Scientist: The target is a uracil-DNA glycosylase-like domain-containing protein: MSFEPVYNEHSRALILGTWPSPKSREMAFYYGHPQNRFWPMMAALTGEPVPAREDIEAKKQIILRHGLALWDTLERCTITGAADASIKDAVPNDIAALLAKAPIEAVFCNGATAYRIYTKYLQPVSGIAAVKLPSTSPANAACRPEKLREIWGAALLPWINK

The starting minibinder is: SDEDENEREFKRLMRKLRKSLRFLARLKREGRDEYMRIFFESFIEFLIRMMRLLRRNRGDSDALRRLRRKYRRYERRFTRLMKRHEKKNN

The two are predicted to dock like this:
């Protein structure tokens, strides 16, 4: 099962991953792998302090204070291997339910798999084309933290409230 | 009138969209400058959203005011990036 979405009535830009990694499940929140660049990057983009690893509330506030929302594309799936290509029996999250509760105007996908799933299953429901962003996962080693921050900022900064 | 102003704004946005689409197509052919490609992908989707709102929400000023503020943030970045690109290629 995916995590609950993080959103409020001011959330206008939605950030989507694919599915919680095993480490994120262990940490009970999005992007929990110690080497995932998401939280340090978001702290830099929003001007917030980097949240402590276990500080779920600080992480939520980075999203909520800045007009953002956070979720994943899949509610459930079957994974038979380590790669995203092994995903089977995918059940997309109900994006219509989120759109009914948050005024989402833009969608940004963290990585190619999230983008592919969003485009195929969620975009027909939302009517909003997503921007594909380079994965913050440590598996995307070729994209260094500074480069991730620059690229994500190019797309996301107009949507970040100050 | 509000309807005439929205139509003029829509036409201005359409011109920006066409320019952005042409530039993005060039960037994709070159296969470089991921920063610029991502910026223009984000801006293009924003422009499309704003244009749809102008067509559908005649007289709805709150949503349009929010999008106009975001447009100004994009447009400032657009101007800087176009100047930098011209300098780099000269």
């Amino acid at each position: 099962m995916s995590f609950e979405p993080v959103y409020n009535e001011h959330s206008r830009a939605l950030i989507l991953g694919t599915w919680p990694s095993p480490k994120s499940r262990e940490m009970a929140f999005y992007y929990g792998h110690p080497q995932n660049r998401f939280w340090p990057m978001m702290a830099a983009l929003t001007g917030e302090p980097v949240p402590a690893r276990e500080d779920i509330e600080a992480k939520k506030q980075i999203i909520l204070r800045h007009g953002l929302a956070l979720w994943d594309t899949l509610e459930r799936c079957t994974i038979t291997g380590a790669a995203d290509a092994s995903i089977k029996d995918a059940v997309p999250n109900d994006i219509a339910a989120l759109l009914a509760k948050a005024p989402i105007e833009a969608v940004f996908c963290n990585g190619a798999t999230a983008y592919r799933i969003y485009t195929k299953y969620l975009q027909p429901v939302s009517g909003i084309a997503a921007v594909k962003l380079p994965s913050t996962s440590p598996a995307n080693a070729a994209c260094r933290p500074e480069k991730l921050r620059e690229i994500w900022g190019a797309a996301l900064l107009p949507w970040i409230n100050k | 009138s509000d309807e005439d102003e929205n139509e003029r704004e829509f036409k201005r946005l359409m011109r920006k969209l066409r320019k952005s689409l042409r530039f993005l197509a060039r960037l994709k052919r070159e296969g470089r400058d991921e920063y610029m490609r991502i910026f223009f992908e984000s801006f293009i989707e924003f422009l499309i959203r704003m244009m749809r709102l102008l067509r559908r929400n005649r007289g709805d000023s709150d949503a349009l005011r929010r999008l106009r503020r975001k447009y100004r943030r994009y447009e400032r970045r657009f101007t800087r990036l176009m100047k930098r690109h011209e300098k780099k290629n000269n």

Where do they meet?

Colleague: Binder helices 2 and 3 cover the target's helical stretch from E150 to W159 and reach loops at E105 and G127 to A129. R12 and residues numbered above 100 are the target's; the rest are the binder's. All structures and binding outcomes here are computer predictions, not measurements.

Scientist: What does L67D+R73Q do? In helix 3, L67 grazes E105, while R73 hydrogen-bonds to the backbone of L157, P158 and I160.

Colleague: It is predicted to weaken binding greatly, leaving no reliable pose. Aspartate may repel E105, and glutamine may lose those bonds.

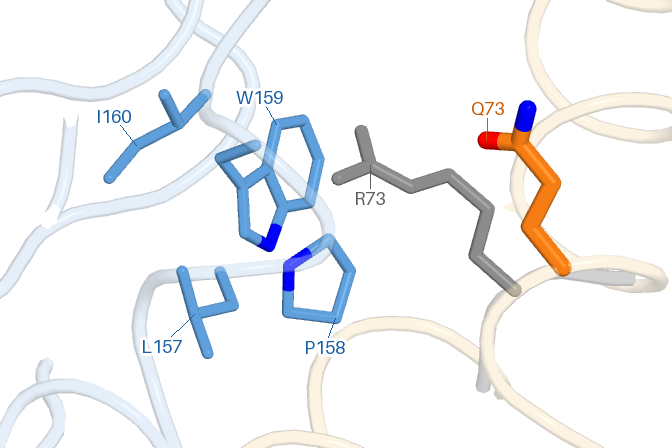
R73Q overlaid on the earlier pose near L157 to I160, with the old side chain gray, the new orange and target residues blue. Dashes in these pictures mark polar contacts in a single prediction; the description keeps to bonds found in a majority of the models.

Scientist: And Y35I+R73V+Y74L? Besides changing R73, it replaces Y35, against E150, I151 and A154, and Y74, hydrogen-bonded to W159.

Colleague: This mutant is predicted to bind far worse. The binder shifts, I35 misses A154, V73 disengages and L74 only packs against L157 and P158. Losing helix 3's hydrogen bonds probably contributes.

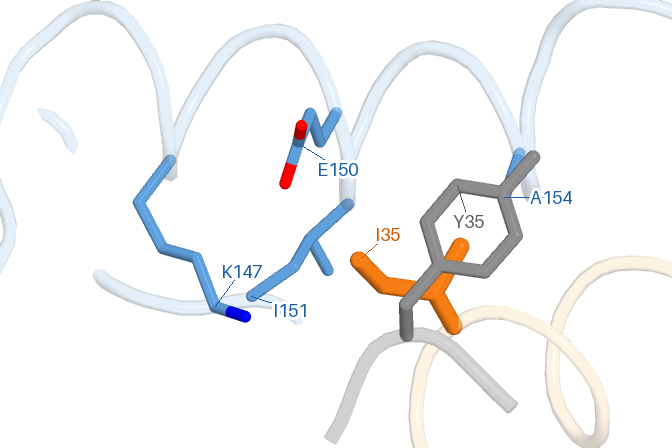
Y35I beside target E150, I151 and A154.

Scientist: In helix 2, E45 touches A129 and R49 touches E105. What about E45A+R49N?

Colleague: That is predicted to strengthen binding and becomes the baseline. A45 keeps its contact, while N49 meets I128 and hydrogen-bonds to A129's backbone. Shorter side chains may fit this loop better.

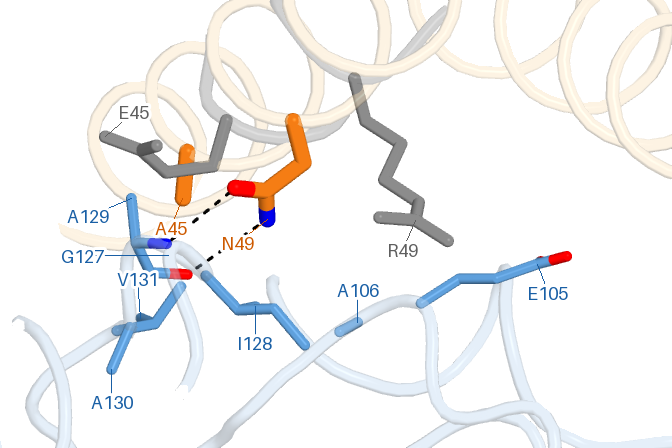
E45A+R49N near target E105, I128 and A129.

Scientist: E41T+R52M+L67K? E41 skims V131 and K132, R52 hydrogen-bonds to G127's backbone, and L67 rests on E105.

Colleague: The complex is predicted to be severely destabilized, with no dependable placement. One possible cause is that methionine cannot supply the G127 bond.

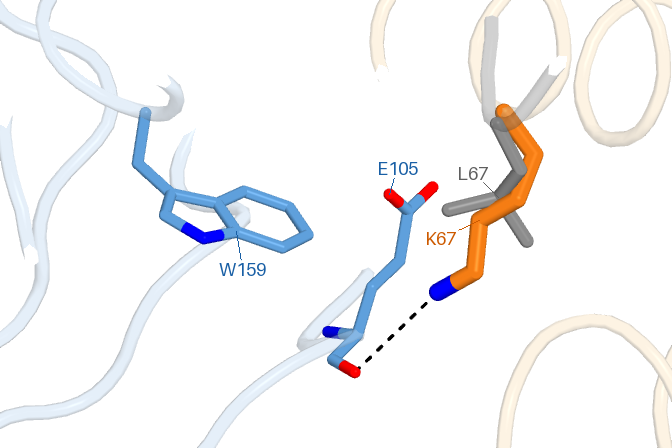
L67K near target E105 and W159.

Scientist: N49 holds A129's backbone, and helix 3's K70 lies against W159. How does N49V+K70Y fare?

Colleague: Predicted binding is much weaker, and the pose uncertain. Valine's side chain cannot hydrogen-bond, and tyrosine might crowd W159.

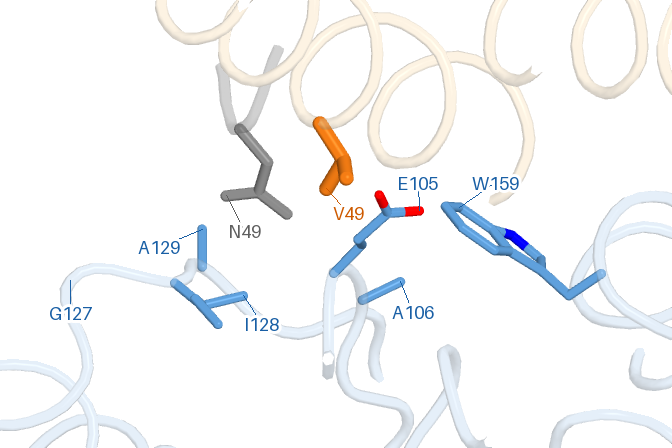
N49V beside target E105, I128 and A129.

Scientist: Y35A+K88R? Y35 now touches E150 and A154, while K88, late in helix 3, has no regular partner.

Colleague: It is predicted to bind better, so both carry forward. A35 retains E150, R88 stays free, and I38 gains A155. Removing the ring may let helix 2 settle, though neither mutation is tested alone.

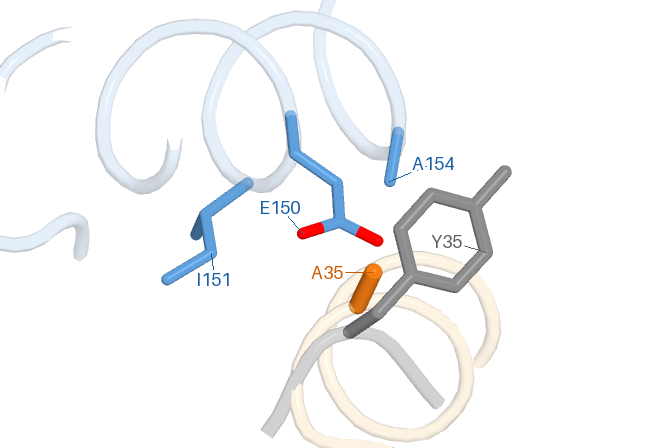
Y35A beside target E150, I151 and A154.

Scientist: Consider A45K+R52Q+R66M. A45 touches A129, R52 bonds to G127, and R66 forms a salt bridge with E105 while close to the positive R12.

Colleague: Together they are predicted to weaken binding sharply, and no clear pose emerges. Losing the arginines' polar contacts may outweigh any relief from R12 repulsion.

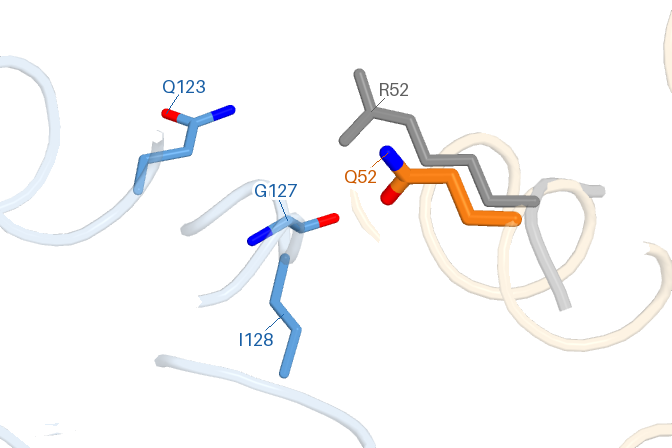
R52Q overlaid on the earlier pose near target G127 and I128.

Scientist: What about A63R+R73N+R80F, all in helix 3? A63 brushes E105, R73 bonds to the L157 and P158 backbone, and R80 has no lasting contact.

Colleague: They are predicted to stabilize the complex and join the baseline. R63 forms a salt bridge with E105, N73 keeps the P158 bond, and F80 stays unengaged. R77 also reaches L157 and P158, and R88 pairs with E150. The added charge pairs plausibly help.

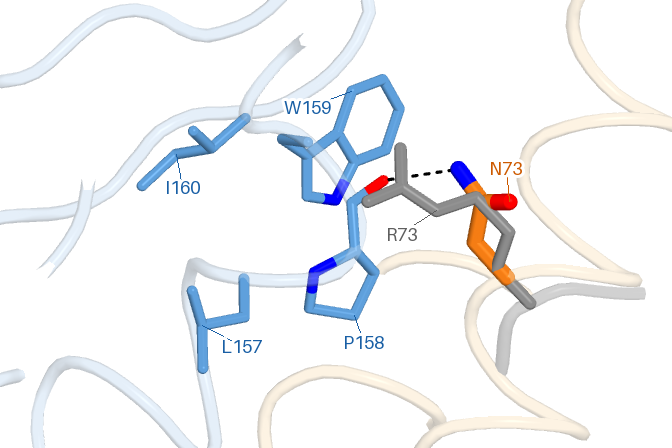
R73N beside target L157 to I160.

Scientist: S42F+L67Q+Y74V? S42, midway along helix 2, hydrogen-bonds to A155's backbone. L67 meets E105, and Y74 holds P158 and W159.

Colleague: Much worse binding is predicted, without a trustworthy pose. Phenylalanine probably overfills serine's space, and neither it nor valine can replace the side-chain hydrogen bonds.

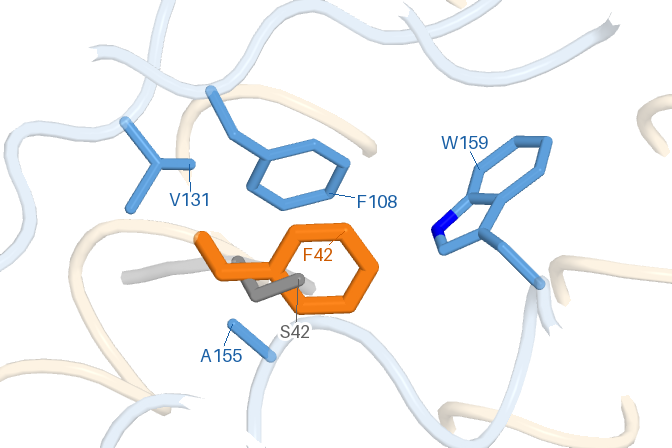
S42F among target F108, V131, A155 and W159.

Scientist: A35 touches E150, F39 rests on A154, and E41 grazes V131. What happens with A35Y+F39I+E41K?

Colleague: It is predicted to weaken binding. Y35 regains A154, I39 and K41 keep the old contacts, and the binder moves. Restored bulk at 35 may displace the helix.

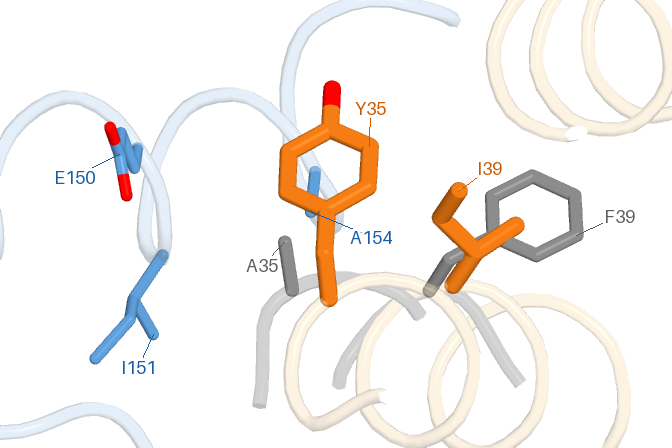
A35Y+F39I near target E150, I151 and A154.

Scientist: E34R+S42P+R52E? E34 lies against I151, while S42 and R52 bond to the target's backbone.

Colleague: This is predicted to destabilize the complex greatly, leaving its arrangement unresolved. Proline likely distorts helix 2, and glutamate cannot donate a hydrogen bond to G127.

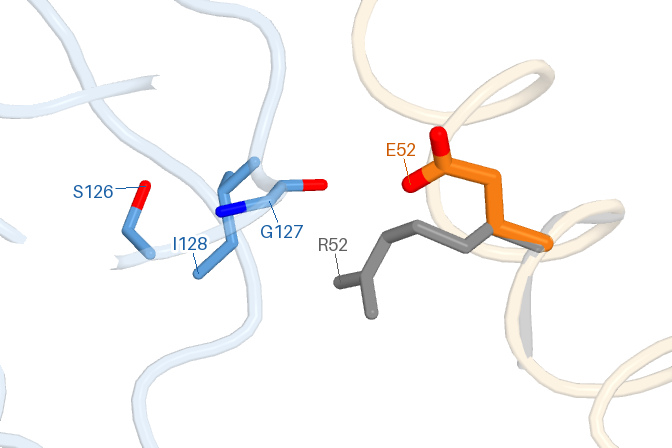
R52E overlaid on the earlier pose near target S126, G127 and I128.

Scientist: And E34P+N49H+R52K? E34 meets I151, N49 now only skims E105 and I128, and R52 holds G127.

Colleague: The mutant is predicted to bind better and becomes the baseline. H49 hydrogen-bonds to E105 and packs against I128, P34 and K52 keep their predecessors' partners, and R84 reaches E150. Histidine may bridge the two loops, while proline is usually tolerated at a helix's start.

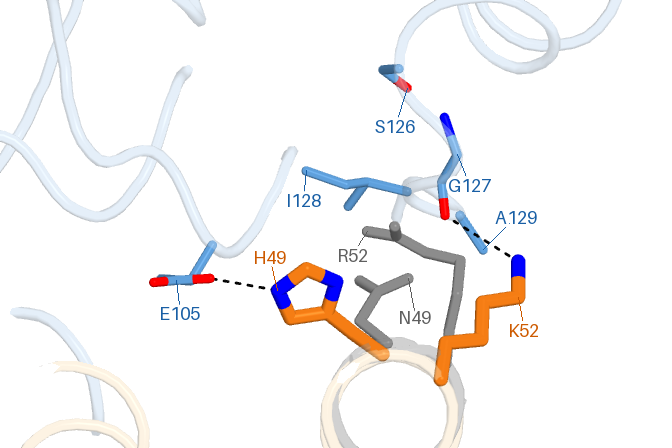
N49H+R52K near target E105, G127 and I128.

Scientist: I38T+H49N+K52R? I38 sits against I151 and A155, H49 bonds to E105, and K52 to G127.

Colleague: Predicted binding weakens steeply. T38 loses A155, N49 trades E105 for A129's backbone, and R52 keeps G127. Either lost contact could matter.

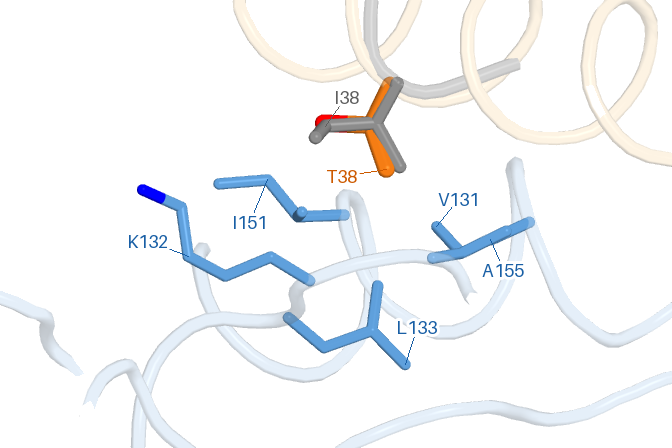
I38T near target L133, I151 and A155.

Scientist: L67 packs against E105, and R88 pairs with E150 near K147. What does L67V+R88Q do?

Colleague: It is predicted to bind worse. V67 hardly reaches E105, Q88 loses the salt bridge, and H49 slips off I128. Both ends of the interface seem to loosen.

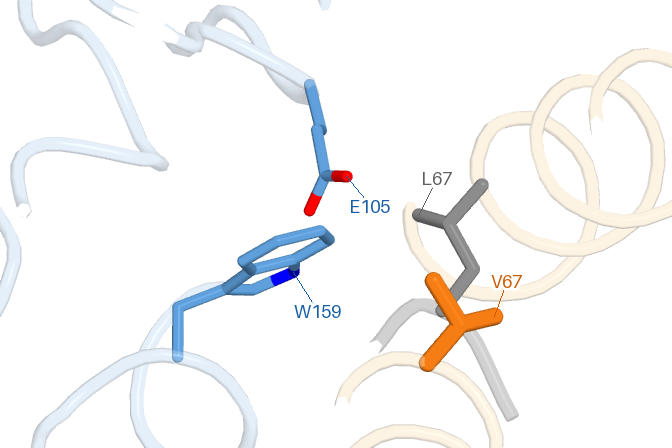
L67V near target E105 and W159.

Scientist: How about I38T+F78E? I38 touches I151 and A155, while helix 3's F78 has no consistent target partner.

Colleague: Predicted binding is about unchanged, so the baseline stays. T38 again loses A155, and E78 remains unengaged. That suggests the reversions at 49 and 52 drove the earlier loss alongside I38T.

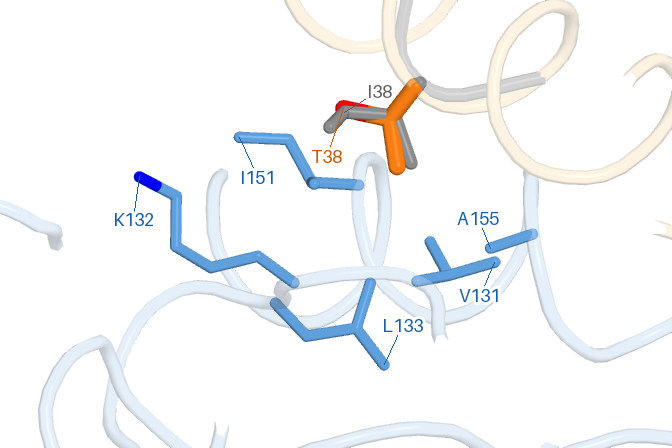
I38T beside target V131, I151 and A155.

Scientist: L67R+Y74G+R84G? These helix 3 residues contact E105, the P158 and W159 pair, and E150, respectively.

Colleague: Strong destabilization is predicted. All three positions disengage, the pose changes, and helix 2 loses contacts too. The glycines remove side chains and probably weaken helix 3 itself.

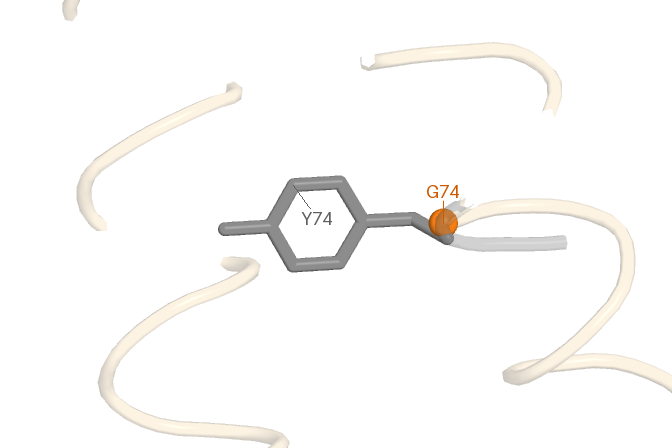
Y74G, with the old binder overlaid on the new pose and no target residue close enough to draw.

Scientist: F39M+R63A+R88P? F39 covers A154, and the arginines pair with E105 and E150.

Colleague: This one is predicted to bind far worse. Both salt bridges vanish, M39 moves to P158, and S42 leaves A155 as the binder shifts. Those charge pairs may help keep it aligned.

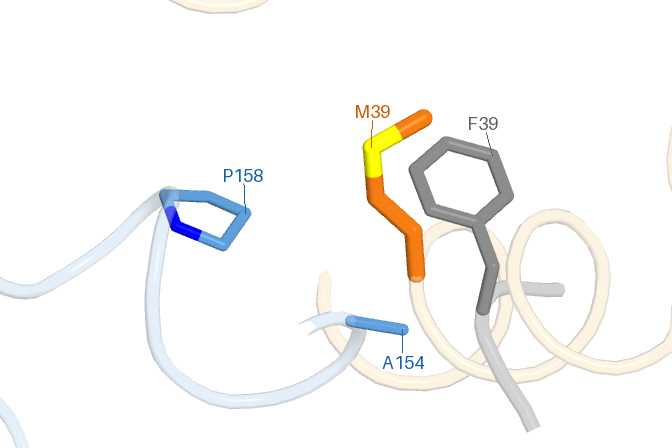
F39M near target A154 and P158.

Scientist: And L47I+H49N? In helix 2, L47 makes no sustained target contact, while H49 engages E105 and I128.

Colleague: It is predicted to weaken binding greatly. I47 stays unengaged and N49 merely brushes E105. Both mutants containing H49N fare badly, which points to the histidine, although that mutation never appears alone.

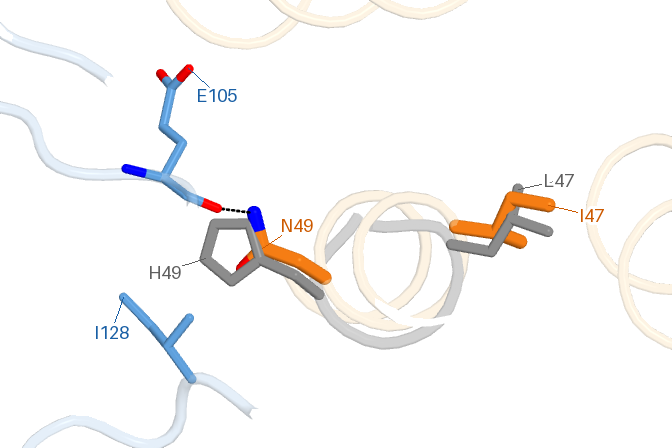
L47I+H49N with target E105 and I128.

Scientist: Which design comes out best overall?

Colleague: The one carrying E34P+Y35A+E45A+R49H+R52K+A63R+R73N+R80F+K88R has a confidently modelled interface and is predicted to bind far better than the start: SDEDENEREFKRLMRKLRKSLRFLARLKREGRDPAMRIFFESFIAFLIHMMKLLRRNRGDSDRLRRLRRKYRNYERRFTFLMKRHEKRNN

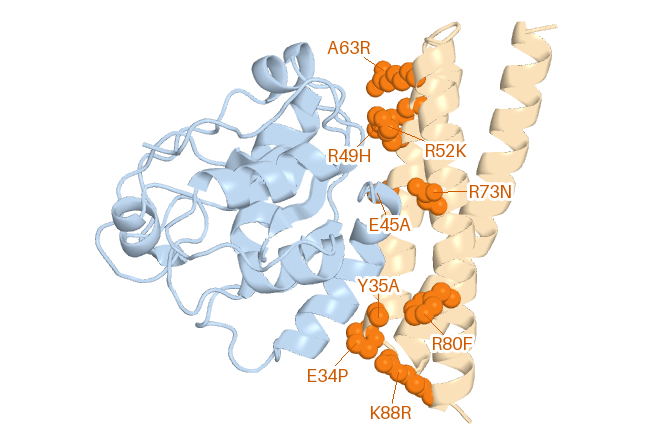
The final complex, with the target pale blue, the binder pale orange and side chains that differ from the start as orange spheres.

Scientist: So what does this target want from a binder?

Colleague: The predictions favor a nonpolar center, with I38 and F39 against I151, A154 and A155, and F46 and Y74 against W159, though threonine seems tolerated at 38. They favor hydrogen-bond donors facing the target's backbone: a small serine at 42 for A155, lysine or arginine at 52 for G127, and asparagine or arginine at 73 for P158.

At the edges, H49, R63 and L67 suit E105, arginines at 84 and 88 suit E150, and alanine fits at 35 and 45. Since the mutations come in groups, individual roles remain inferences. Still, the predictions argue against bulk at 35, bulk or proline at 42, replacing L67 or Y74, and stripping E105 and E150 of their polar partners.